The target was a DUF5655 domain-containing protein.

Target sequence: MVGMDAQSLFPGPLETVYCALREHVLALDDGVIEEFKKTQVSFGLARKFVWLTPLTKTNALLVIDLWHQHEDPMVRTVIRYRPDKFTHQIEVRTADEIDEVSRLGWLEEAAAWGRNDRPNDAGS

Starting minibinder: GEDDDGPIEIVANKGISEESVELMARFLRQFRRRHGDPDDDADDDALAELLTEIERYIFRREREAQQ

Backbone model:
């Protein structure tokens, strides 16, 4: 059920983007906490790892924190904010784009960031 | 204090100007200096809000430049 905060922040076509994101992200872990702020929604575990914010009436900005950089054309920017924190920004218009982010495994990687579960590397 | 987090590096889509990337990097460096606690969730929300505000500004500029 979409709450009143979701309808206010993500009206019209943005609602389908938000609903798709929520569905994918809540499925990643029973402990995911959704929090609405004035201008954005966030999802967190031990720490927050996904945000969604309206940019226009039809586009939203998806922000995800990852352990690694991806070079997919879908990505608007990657910010190496710290040596091991790669914030990805993706402009999204449709639920299909959210589904693609999920299919690429990036939401699952973001949940690992949110759990503070650093991926094992081959050298150690 | 003096930051051992290293430089902020940004890789941007071809549709984003170098000037916009430099603006983003400048704001992010200032933000990180003032909000240096990596374990503070409030700082993460504030960073996401800052990024969104920067992107709204860039998005508007870049659409206007297409005309």

Every structure and every effect on binding described here was computed, not measured.

The first round tried D45L, best thought of as a downgrade to predicted binding. On the binder's second helix, D45 had formed salt bridges with target K37 and K48 and a hydrogen bond to W51. Leucine merely rested against K37. Losing those polar partners probably cost more than was gained by removing a negative charge near target E35. The starting design was kept.

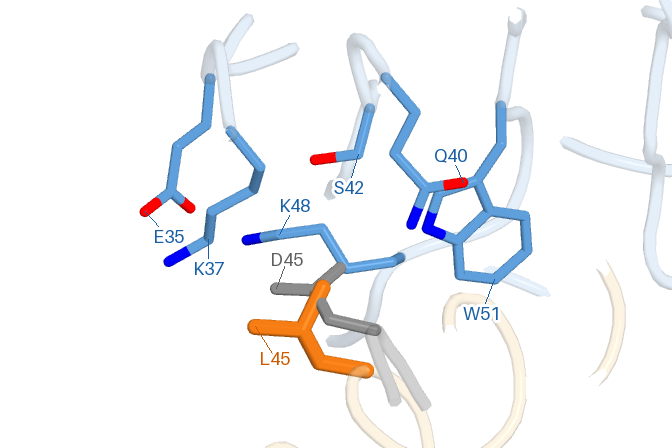
D45L, with the old side chain gray, the new one orange, and target residues including E35, K37, K48 and W51 blue. These views use one predicted model apiece and draw its polar contacts as dashes; the text counts only contacts that most of the models share.

The D44Q variant's predicted affinity seemed about the same as the starting design's. Glutamine at this neighbouring position stayed against target W51, but exchanged a salt bridge with target K85 for packing on K48 and a hydrogen bond to its backbone. It looked like an even trade, and was not adopted.

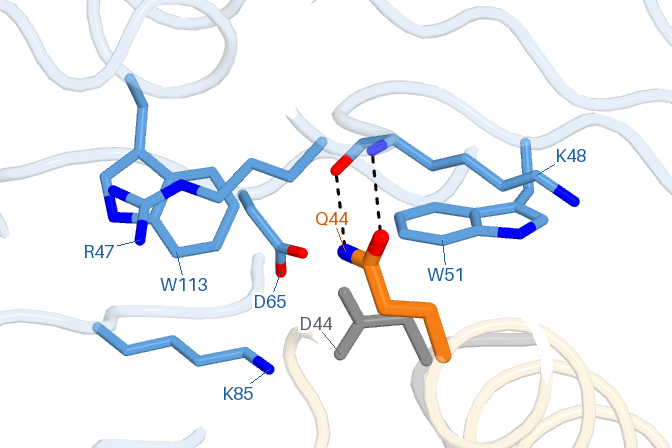
D44Q beside target K48, W51 and K85.

With V11T, the binder was expected to hold the target much as before. Position 11 lay in the binder's strand, paired backbone to backbone with target V78. Threonine, also β-branched and comfortable in a strand, preserved that pairing. Its added hydrogen bond to target Q69 brought no clear benefit, so valine stayed.

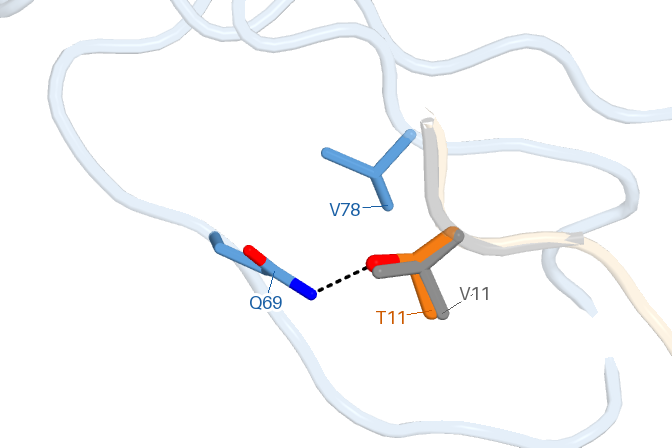
V11T with target Q69 and V78.

V11I+A12V+A48V+E49Q was predicted to leave the binder about as able to bind. In the strand, I11 and V12 gained packing on target V78 and T77 respectively. On the second helix, V48 reached beyond target W51 to Q40 and V63, while Q49 remained peripheral. However, binder I10 lost contact with target I79, so gains and losses may have cancelled. The set was dropped.

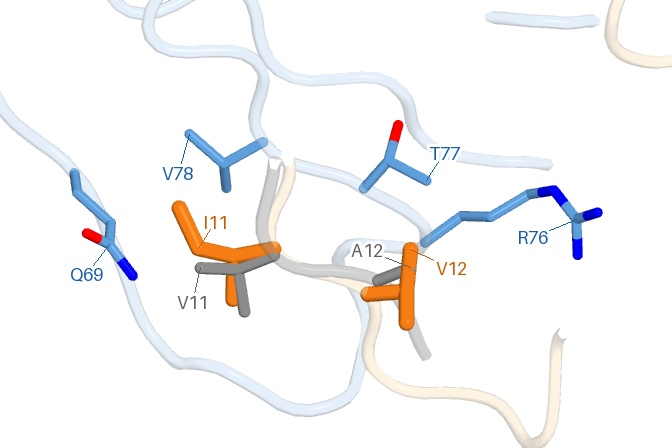
V11I+A12V near target R76, T77 and V78.

D5L could be regarded as neutral for modelled binding. Leucine in this N-terminal loop still lay against target R82 but could not form aspartate's salt bridge. Binder D37 paired with the arginine instead, perhaps compensating. The edit was not kept.

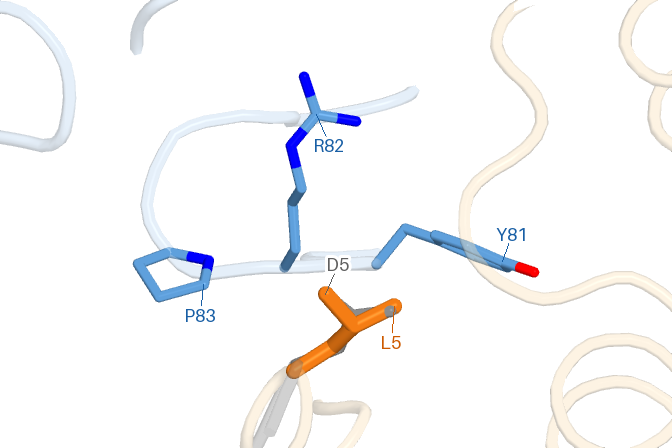
D5L beside target Y81, R82 and P83.

For K14P, computed affinity appeared essentially unchanged. Neither lysine nor proline at this loop position touched the target consistently, which probably explained the indifference, although binder N13 lost its hydrogen bond to the backbone of target P73. The starting sequence remained the best design so far.

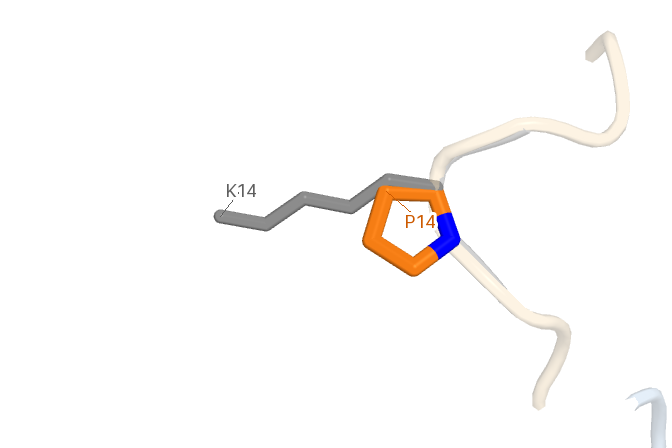
K14P, with no target residue close enough to be drawn.

With A48V alone, the binder was predicted to bind more avidly. Alanine had touched only target W51, whereas valine also reached Q40 and V63. Its extra methyl groups probably filled space over this largely hydrophobic patch of the target's sheet. The earlier combination containing A48V had been neutral, suggesting that its other edits offset the benefit. This became the best design so far.

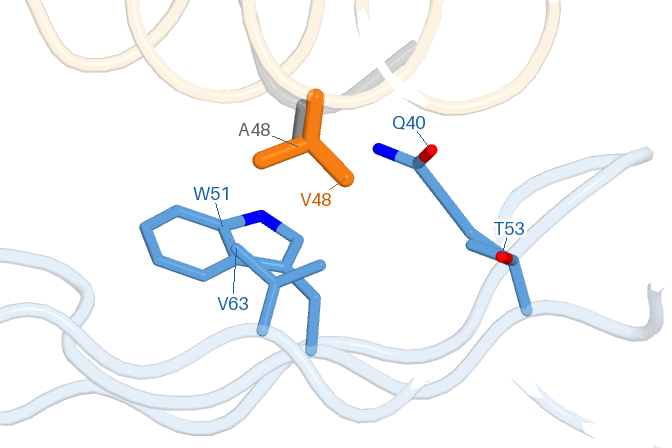
A48V against target Q40, W51 and V63.

On that background, D43Y+D44Q+L47Y+E62Q was modelled as leaving the binder better able to bind. All four edits lay in the second helix. Y43 packed against and hydrogen-bonded to target Y81, where aspartate had made no lasting contact. Y47 kept leucine's contact with Y81, extended to target K85 and T87, and hydrogen-bonded to T87. Q44 again swapped target K85 for K48, and Q62 only grazed target R76. The tyrosines, offering both a ring and a hydroxyl to a partly polar surface, were plausible contributors, but neither was tested alone. All four were carried forward.

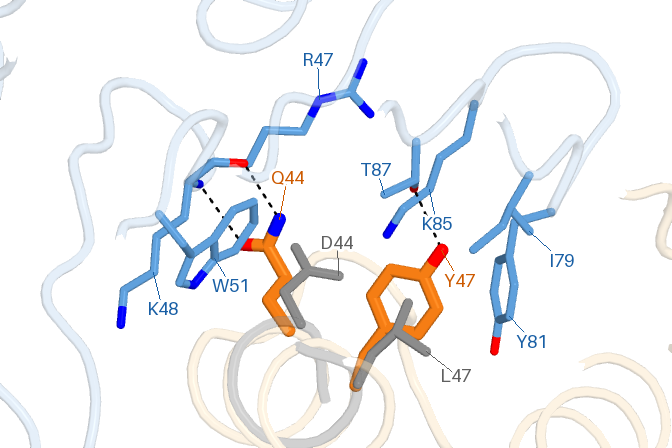
D44Q+L47Y among target K48, W51, Y81, K85 and T87.

V11S+P38W+Y47S+V48Y amounted to a large downgrade in predicted binding. S47 gave up the tyrosine's contacts with target Y81, K85 and T87, and W38 lost the loop proline's contact with target R82. S11 preserved the strand pairing. Y48 found hydrogen bonds to target D65 and T87, yet binder I8, M24 and R32 lost their packing around target I79 and Y81. The bulky ring may have shifted the binder, though no single edit could be blamed. The set was rejected.

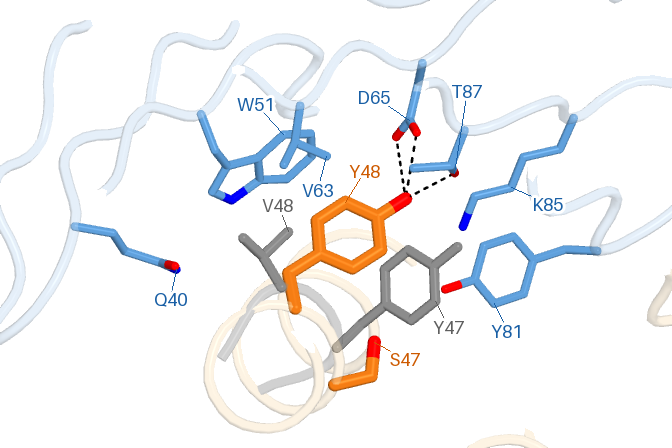
Y47S+V48Y with target W51, V63, D65, Y81 and T87.

The computed affinity of M24F+V48L+R56K+I58A seemed far lower than that of the best design so far. On the first helix, F24 lost methionine's contact with target I79. On the second, L48 retained target W51 and V63 but not Q40, K56 lacked arginine's hydrogen bond to the backbone of target P54, and position 58 stayed marginal. Strand pairing changed too: binder A12 bonded to target V78, while N13 lost its backbone bond to target R76. Poorly fitting side chains may have disturbed the docking, and none was kept.

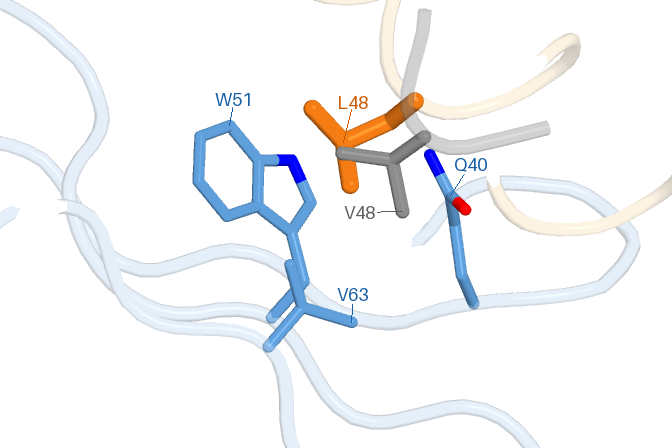
V48L against target Q40, W51 and V63.

With L28I, the binder was expected to bind much as it had. This first-helix isoleucine kept leucine's contact with target I79 and added Y81, while binder P38 slipped off target R82. Either hydrophobic isomer apparently suited the site, and leucine stayed.

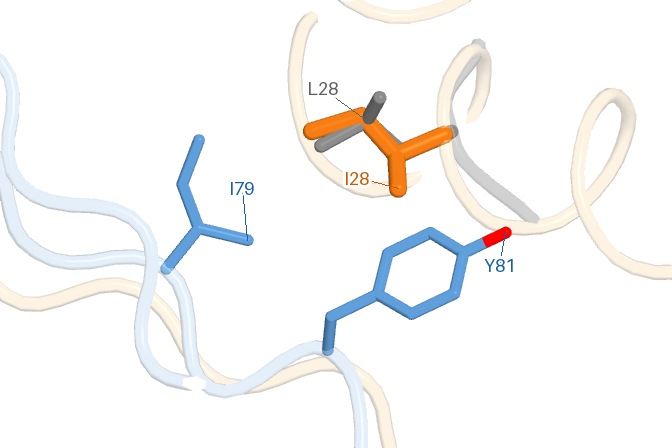
L28I beside target I79 and Y81.

T52V was predicted to leave the binder's ability to bind about where it was. Valine matched threonine's shape and sat against target T53 in its place, suggesting that the hydroxyl at this second-helix position mattered little. Threonine was retained.

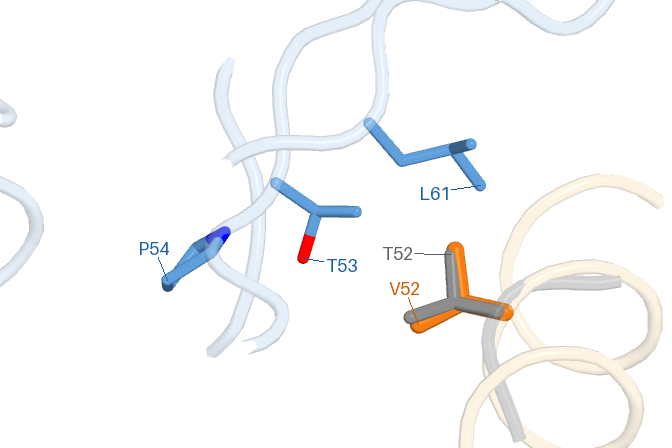
T52V near target T53, P54 and L61.

E9T+I10F+Q44D+L51I counted as a step down in modelled binding. In the strand, T9 kept the backbone bond to target R80 but no longer packed against it, while F10 touched target T77 as well as I79. I51 preserved leucine's partners. D44 regained the salt bridge to target K85, but lost K48 and sat near the like-charged D65, and binder Y43 came away from target Y81. That repulsion and lost packing may have contributed, though the round could not separate them. The edits were discarded.

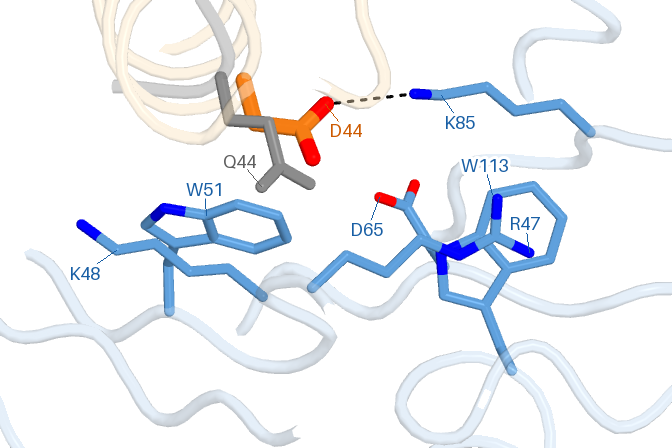
Q44D among target K48, W51, D65 and K85.

Predicted affinity for E9L+N13E+D41E+L51H appeared level with the best design so far. L9 maintained the contacts with target R80, loop residue E13 added a salt bridge to target R76, and E41 avoided aspartate's close approach to target E35. H51 kept target I79 and Q89, adding contact with V63 and a hydrogen bond to Q89. Against these apparent gains, binder R32 let go of target Y81, perhaps evening the balance. The set was not adopted.

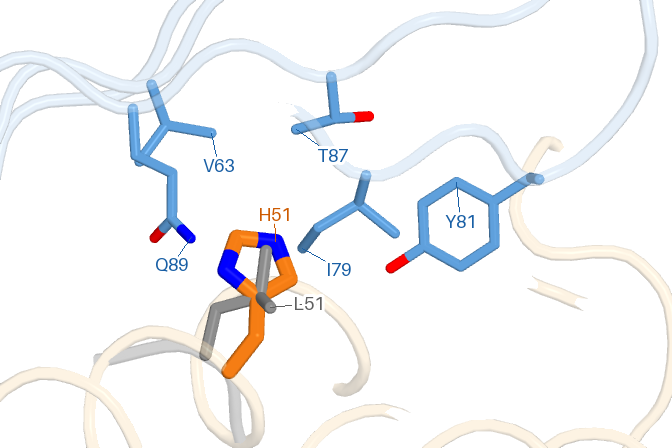
L51H with target V63, I79 and Q89.

With T52L, the binder was modelled as binding about as avidly as before. Leucine still lay on target T53, but binder V48 lost touch with target V63, and binder L51 with target I79. The extra bulk seemed tolerated without being useful, so threonine again stayed.

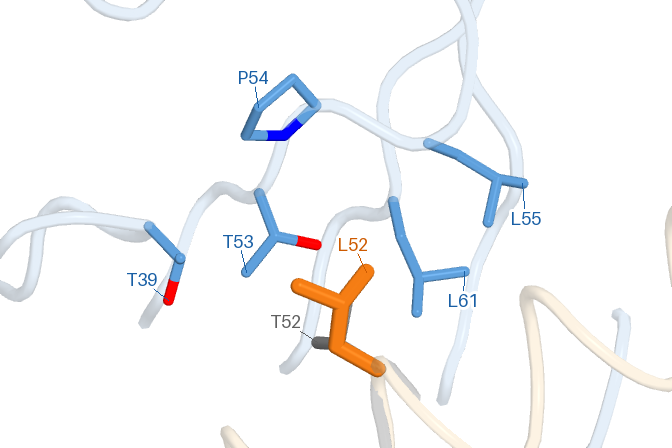
T52L near target T53, P54, L55 and L61.

D45F was predicted to leave the binder less able to bind. Phenylalanine lay against target K37 and Q40 and preserved the backbone hydrogen bond to Q40, but forfeited the salt bridge to target K48. As with leucine, hydrophobic contact seemed a poor substitute for a carboxylate beside these lysines. Aspartate was kept.

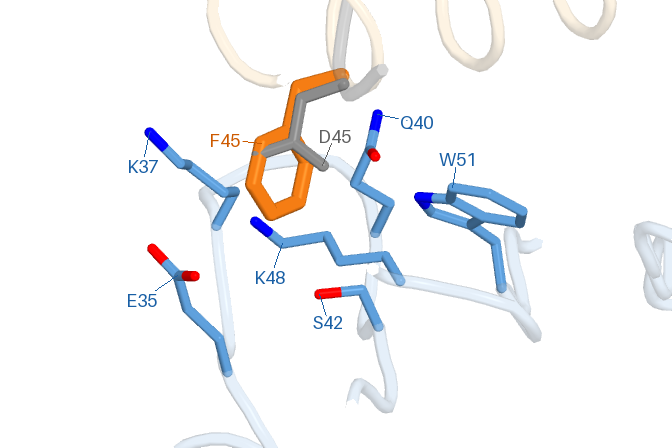
D45F among target E35, K37, Q40 and K48.

The best design overall carried D43Y+D44Q+L47Y+A48V+E62Q: GEDDDGPIEIVANKGISEESVELMARFLRQFRRRHGDPDDDAYQDAYVELLTEIERYIFRRQREAQQ

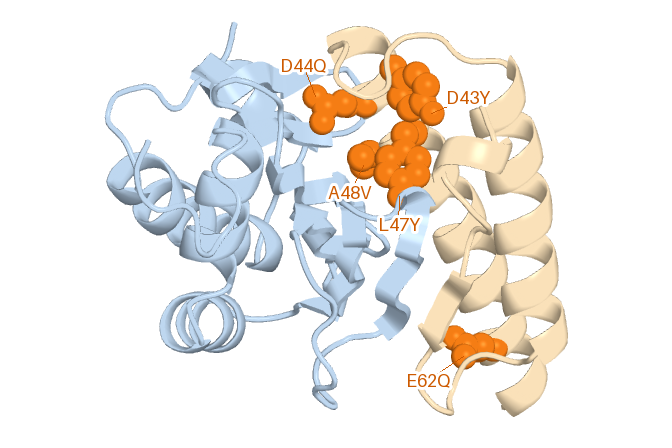
The final complex, with the target pale blue, the binder pale orange, and side chains that differ from the start as orange spheres.

Taken together, the predictions favored a binder that paired its backbone at positions 9, 11 and 13 with target R80, V78 and R76, supported by hydrophobic I10, M24 and L28 against target I79. Along the second helix, the clearest preferences were for aspartate at 45, facing the target's lysines, and compact, hydrophobic valine at 48, over target W51 and V63. Tyrosines at 43 and 47 around target Y81 were favored as part of a set with glutamines at 44 and 62. Binder L51 and E55 extended the interface to target Q89, with E55, which was never varied, also forming a salt bridge to target R76.

Binder positions 5, 11, 14, 28 and 52 tolerated the single edits tried without clear gain. The predictions argued against hydrophobic replacements for binder D45. Less certainly, because the edits came in groups, they also discouraged side chains larger than valine at 48, serine at 47, and phenylalanine at 10 or 24.